Side-chain swaps in a nanobody against a Sel1 repeat family protein

The surface this nanobody covered was mostly helical, with a pair of neighbouring tyrosines and a stretch mixing charged and hydrophobic side chains. It belonged to a Sel1 repeat family protein from Gammaproteobacteria.

Target sequence: MNIRASFTAASLVALSLFMFELNASDFDKQQRPKVESESQNQLATMALSEAYYGDSAAQIEIGHRYLTGDGVEKDEKKAARWFEIAALDGDPEAQTQLALLYASGTGVNQNYSQAIVWLGKAAKQDHDDALDLLHWMSQAAH

Starting nanobody: EVQLVESGGGLVQAGGSLRLSCVASGIDFSLKFMAWYRQPPGNERDWVATIFSEYTDYADSVKGRFTVSRDNAKNTLYLQMNSLEPEDTATYYCWDIIRRIWGQGTLVTVSS

This is the structural model for those sequences.
């Protein structure tokens, strides 16, 4: 899209580094022993039950687990839906995560306009990660 | 204000079928993220099935027998219950996951 022509390599690098930090944390969990893998399945089942009941912290947790396959089979489309549920409830962390998924096209079709809308909603609530990302994107566009 | 009204419960013989409906009314309603729970007599509410966007999930005890679906034009959530067992006897509730609103419930009794 032509909107991307106003973004610099620094903006794309910053977004990539932010996503890398999130993914690196989840990647480390995938190297755990088999016993921890069974424990992670139990934790994922508990989180899923709470997420179905409407607990937004559990919805964010299960969204992350679906991104990495931690205790559940990896499914980026399901991850995006769990972040969407929590984001619609107004949770700024979920709004930021959903924005990152739209920016990267992970679990959803890539859509920078949607990413900016969701990031703006989180930033309006003074969410630090969202504010930092919008700040860097604004500086890079100059 | 959003309201949920379940219907379609009743008495049925084991092996039979019922279709439950949950009609939603009010401003700003969406059926994208809904669930069915049931409360057996003298027990707590148990999760039965969830529909979230284009995905569905079911409790192990009902997989293959129950199907959740929706008709957005009618603002109605459905639970198709086949091969009913006496252990399925409960009051069935629909649940709006985002708004955290229960319906009033519909009683299903499965006789041996």
């Amino acid at each position: 899209m032509n909107i991307r022509a106003s973004f610099t390599a620094a903006s794309l690098v910053a977004l990539s580094l932010f996503m890398f930090e999130l993914n690196a944390s989840d990647f480390d969990k995938q190297q755990r022993p088999k016993v921890e893998s069974e424990s992670q399945n139990q934790l994922a089942t508990m989180a899923l039950s709470e997420a179905y009941y409407g607990d937004s912290a559990a919805q964010i947790e299960i969204g992350h687990r679906y991104l990495t396959g931690d205790g559940v089979e990896k499914d980026e489309k399901k991850a995006a839906r769990w972040f969407e549920i929590a984001a619609l409830d107004g949770d700024p962390e979920a709004q930021t995560q959903l924005a990152l998924l739209y920016a990267s096209g992970t679990g959803v079709n890539q859509n920078y306009s949607q990413a900016i809308v969701w990031l703006g909603k989180a930033a309006k609530q003074d969410h630090d990660d969202a504010l930092d990302l919008l700040h860097w994107m604004s500086q890079a566009a100059h | 204000e959003v309201q949920l009204v379940e219907s379609g419960g009743g008495l049925v013989q084991a092996g039979g079928s019922l279709r439950l409906s949950c009609v939603a009314s009010g401003i700003d309603f969406s059926l994208k993220f809904m669930a069915w729970y049931r409360q057996p007599p003298g027990n707590e509410r148990d999760w039965v099935a969830t529909i979230f966007s284009e995905y569905t999930d079911y409790a192990d005890s009902v997989k293959g027998r129950f199907t959740v679906s929706r008709d957005n034009a009618k603002n109605t959530l459905y639970l198709q219950m086949n091969s009913l067992e006496p252990e399925d006897t409960a009051t069935y509730y629909c649940w709006d996951i985002i708004r955290r609103i229960w319906g009033q419930g519909t009683l299903v009794t499965v006789s041996s």

All structures and outcomes here were computed rather than measured, with each swap judged by how a prediction model rated the interface. Numbering runs sequentially along each chain and follows no antibody scheme. Each step altered the incumbent, meaning the best design so far, and was compared with it.

Step 1. T50F, in CDR2, was predicted to impair binding severely. The threonine had rested against the target's Y52, and with phenylalanine there the model could not place the nanobody reliably. The ring was probably too bulky for the space beside that tyrosine.

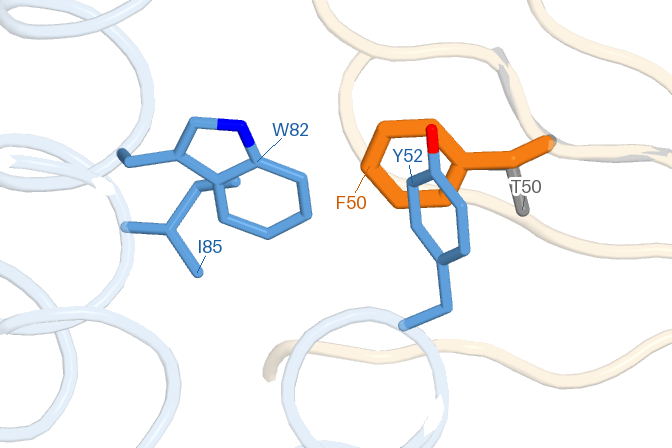
T50F overlaid on the earlier pose near target Y52, W82 and I85, with the old side chain gray, the new one orange and target residues blue. In every panel, a dashed line is a polar contact in that particular model; only those that persist from model to model count as bonds in the text.

Step 2. With W95S, in CDR3, predicted affinity was far lower. The tryptophan had lain against the target's Y53 and hydrogen-bonded to its backbone. Serine has neither that broad surface nor that reach, which may explain why no convincing complex emerged.

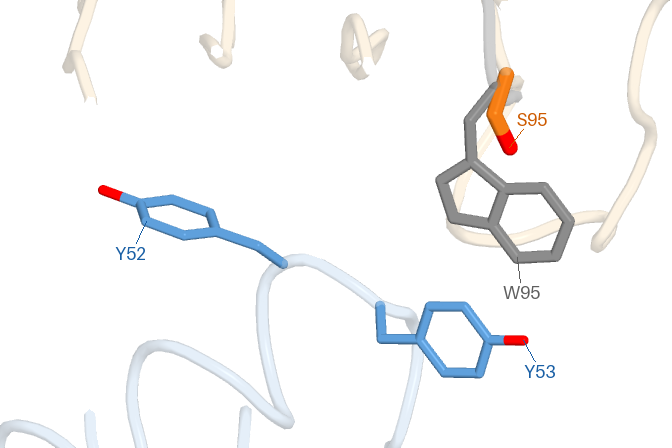
W95S superimposed on the earlier pose, with target Y52 and Y53.

Step 3. F33L, in CDR1, was expected to reduce affinity sharply. The phenylalanine had covered the target's E84 and I85, whereas the leucine variant had no dependable binding mode. Hydrophobicity alone seemed insufficient, so the ring's size or flat shape may have mattered.

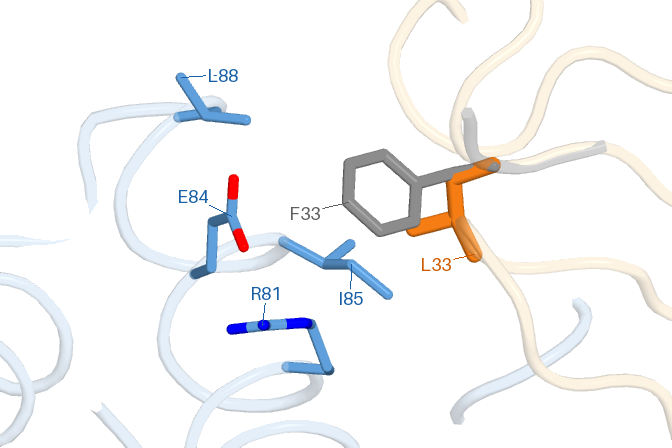
F33L set on the earlier pose beside target R81, E84, I85 and L88.

Step 4. The modelled interface deteriorated badly with R100N, in CDR3. Arginine had formed a salt bridge with the target's D89 and a hydrogen bond to the backbone of target G54. Asparagine, shorter and neutral, was unlikely to replace both links, and the variant's placement was uncertain.

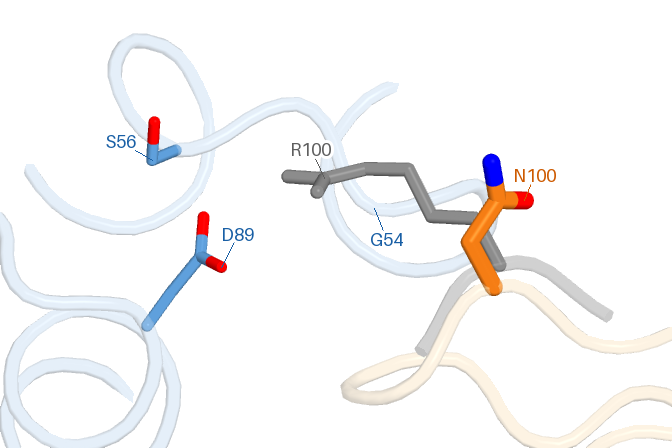
R100N overlaid on the earlier pose, with target G54, S56 and D89.

Step 5. Y55N, in CDR2, gave a much lower predicted affinity. The tyrosine had leaned on the target's K78 and R81, and without it the model found no trustworthy arrangement. Lysine and arginine have long hydrocarbon stems that an aromatic ring can lie along, and a small amide probably offered too little surface.

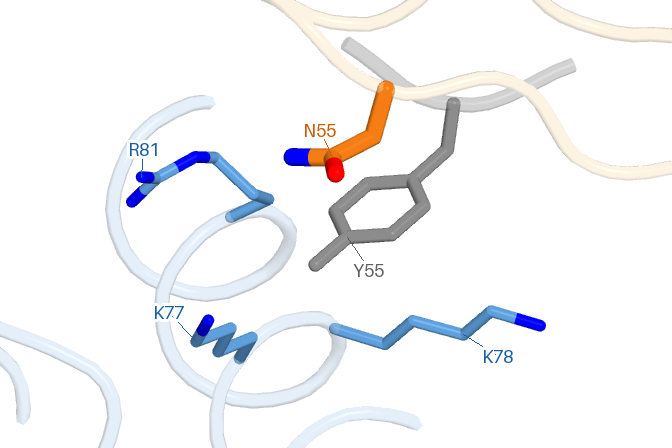
Y55N with target K77, K78 and R81.

Step 6. E54R, also in CDR2, was predicted to impair binding greatly. The glutamate had made a salt bridge with the target's R81. No reliable complex was found for the variant, plausibly because reversing the charge turned attraction into repulsion.

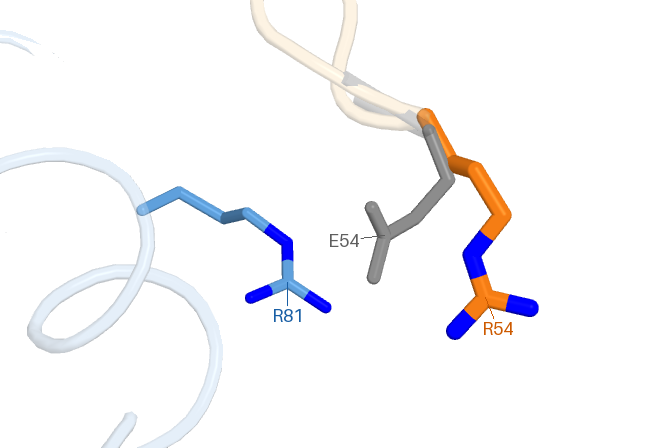
E54R superimposed on the earlier pose, next to target R81.

Step 7. D57S, in CDR2, left predicted affinity about the same. The aspartate had touched and hydrogen-bonded to the target's Y52, while serine made no consistent contact and the nanobody sat differently. The tie therefore did not show that aspartate was dispensable in the original arrangement. The starting design remained the incumbent.

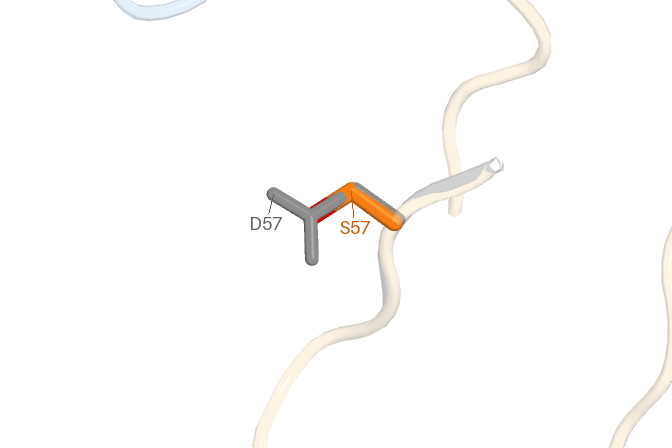
D57S with the old binder overlaid on the new pose, where no target residue lies near enough to be drawn.

Step 8. With T50P, in CDR2, the modelled interface improved. Proline sat against the target's Y52 as threonine had, but contacts changed around it. In the nanobody framework, Y37 gained a hydrogen bond to the backbone of target Y53, and W47 reached target S49. The nanobody's W95 moved its hydrogen bond from the backbone of target Y53 to that of Y52. Compact, rigid proline may have allowed a closer fit where phenylalanine had been too large. This variant became the incumbent.

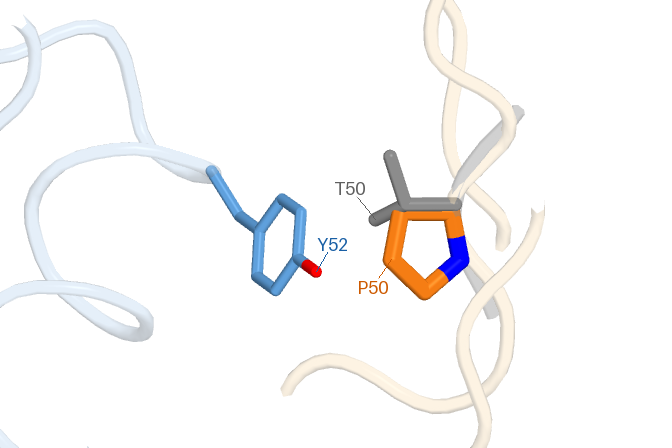
T50P beside target Y52.

Step 9. W95D was expected to reduce affinity. In the incumbent, this CDR3 tryptophan lay against the target's Y53 and bonded to the backbone of target Y52. Aspartate kept no stable contact, and the nanobody adopted another pose. A small, charged group was presumably a poor substitute against a tyrosine ring.

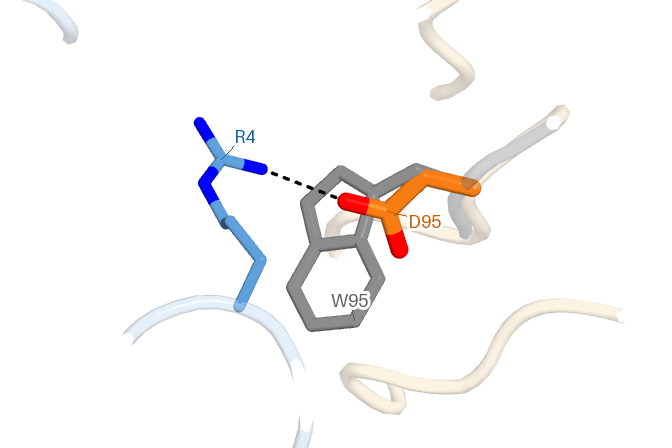
W95D with the old binder overlaid on the new pose, near target R4.

Step 10. Predicted affinity was higher with I98M, in CDR3. Isoleucine had touched only the target's L88, whereas methionine touched both I85 and L88. Its longer, unbranched side chain probably spread more easily across this hydrophobic patch. The new incumbent carried T50P/I98M.

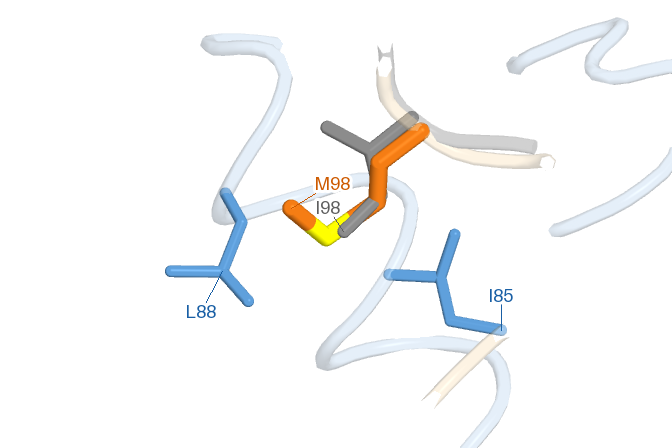
I98M with target I85 and L88.

Step 11. W95L caused a steep fall in predicted affinity, and the model settled on no credible complex. Leucine is hydrophobic, but it lacks the ring that had met the target's Y53 and the NH that could bond to the backbone of target Y52. Together with the serine and aspartate results, this suggested that the site favored tryptophan's combination of both.

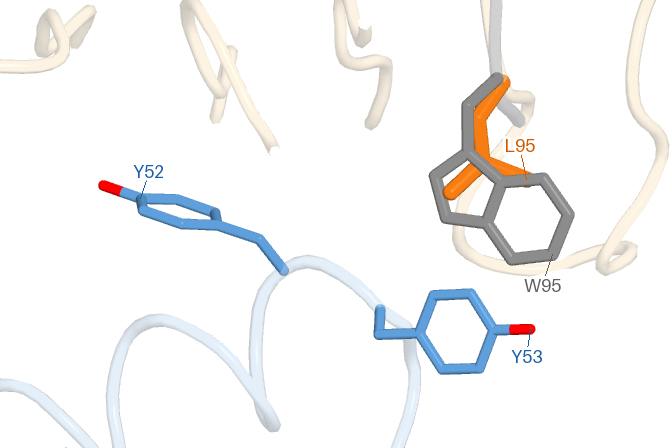
W95L set on the earlier pose, with target Y52 and Y53.

Step 12. S53R, in CDR2, was predicted to impair binding heavily. The nanobody's serine had sat against the target's R81, and the variant could not be positioned with confidence. A large cation beside that arginine probably brought crowding, repulsion or both.

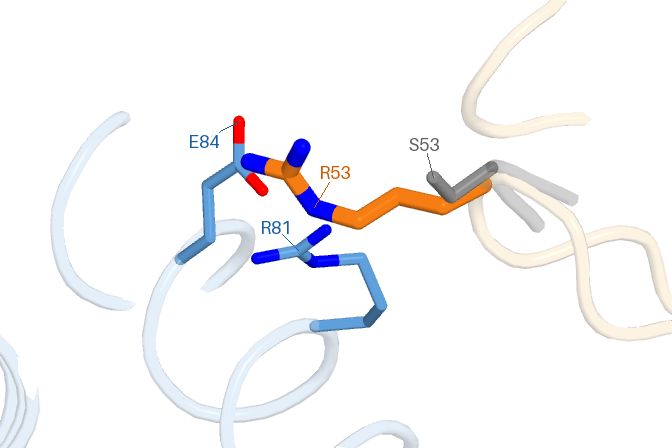
S53R overlaid on the earlier pose near target R81 and E84.

Step 13. Under Y55D the modelled interface deteriorated greatly. The tyrosine by then spanned the target's K77, K78 and R81, but aspartate only grazed K78. The nanobody's Y37 also lost its hydrogen bond to the backbone of target Y53. A negative charge might look ideal among three basic residues, yet it apparently could not make up for the missing ring.

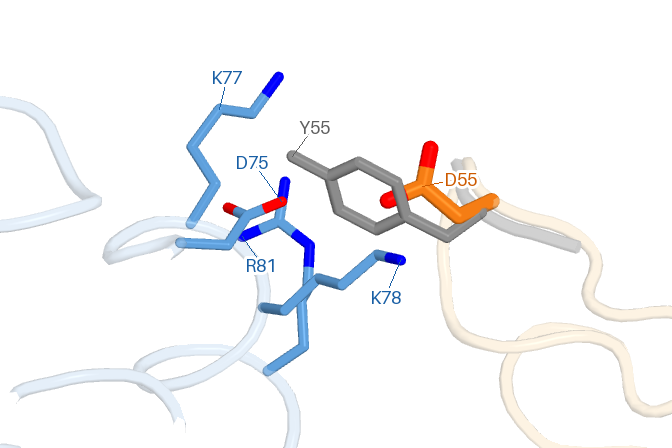
Y55D among target D75, K77, K78 and R81.

Step 14. Y55F was expected to enhance affinity. Phenylalanine lay against the same target residues, K77, K78 and R81, so the contacts alone did not explain the gain. The ring seemed to be the useful part, and the hydroxyl unnecessary. The incumbent now carried T50P/Y55F/I98M.

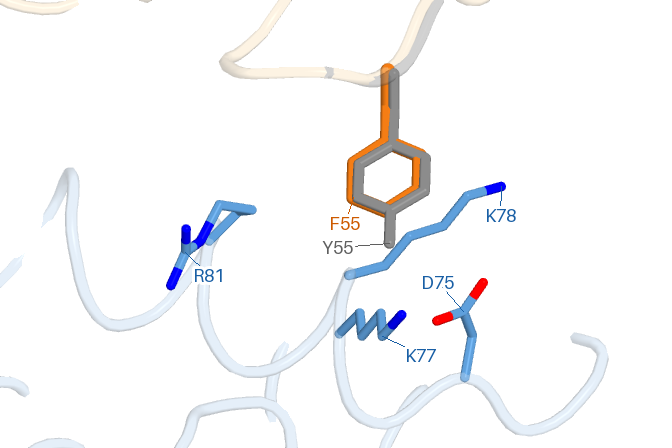
Y55F with target D75, K77, K78 and R81.

Step 15. With F55L, predicted affinity was far lower, although leucine still touched the target's K77, K78 and R81. Elsewhere, the nanobody's Y37 and I97 stopped packing against target Y53 and Y52, respectively. Its F33 gained target L88, its M98 gained target D89, and its W95 gained a hydrogen bond to the backbone of target Y53. These mixed changes did not clearly account for the drop. One reading, consistent with every swap here, was that the basic side chains favored an aromatic face, perhaps through cation–π attraction.

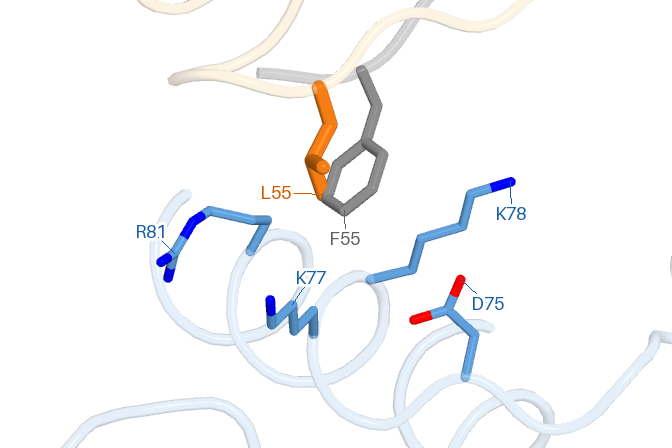
F55L beside target D75, K77, K78 and R81.

Step 16. R100L was expected to reduce affinity drastically. Leucine could supply neither the salt bridge to the target's D89 nor the hydrogen bond to the backbone of target G54, and no dependable pose remained. As with asparagine, losing arginine's charge and reach was the likely cause.

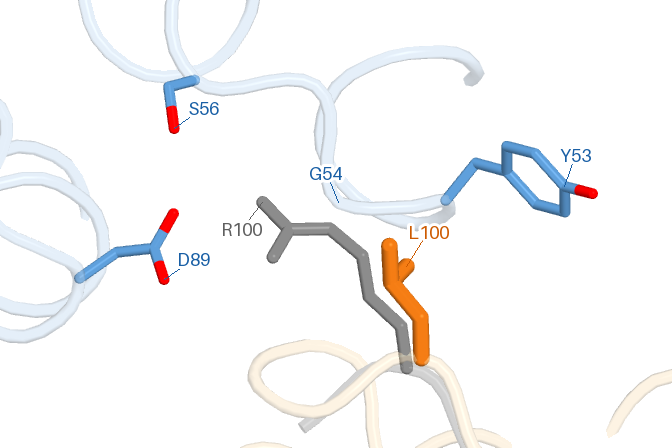
R100L superimposed on the earlier pose, with target Y53, G54, S56 and D89.

The best design overall was T50P/Y55F/I98M, from step 14. Its interface was modelled with confidence, and its predicted affinity was far higher than that of the starting nanobody.

Final sequence: EVQLVESGGGLVQAGGSLRLSCVASGIDFSLKFMAWYRQPPGNERDWVAPIFSEFTDYADSVKGRFTVSRDNAKNTLYLQMNSLEPEDTATYYCWDIMRRIWGQGTLVTVSS

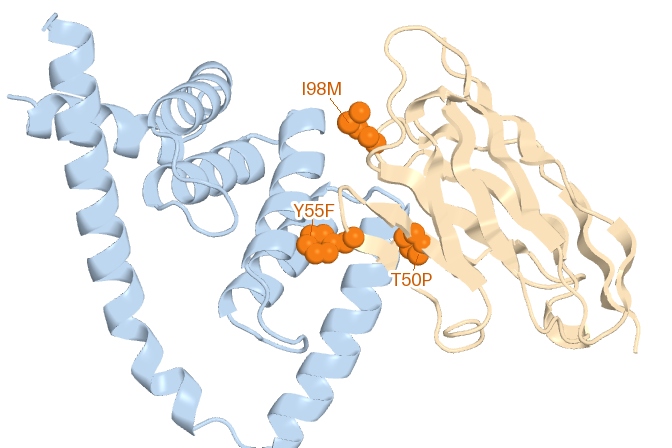
The whole final complex, with the target pale blue, the binder pale orange and the side chains that differ from the start as orange spheres.

Around the target's Y52 and Y53, the predictions favored tryptophan at nanobody position 95 and a compact proline at 50. The nanobody's Y37, W47, F52, I97 and W102 also lined these tyrosines but were never varied. Its D57 hydrogen-bonded to target Y52, though its importance stayed unclear.

Against the target's K77, K78 and R81, the predictions favored an aromatic ring at nanobody position 55, phenylalanine over tyrosine, with a small serine at 53. Along target E84, I85 and L88, they favored phenylalanine at nanobody position 33 and methionine at 98, while the nanobody's untested K32 paired with E84. Target D89 and the G54 backbone were best served by arginine at nanobody position 100.

The predictions argued against a bulky ring at nanobody position 50, non-aromatic replacements at 33, 55 or 95, and neutral replacements at 100. They also disfavored arginine at nanobody positions 53 and 54, next to the target's R81, even though the original E54 salt bridge was absent from the final model.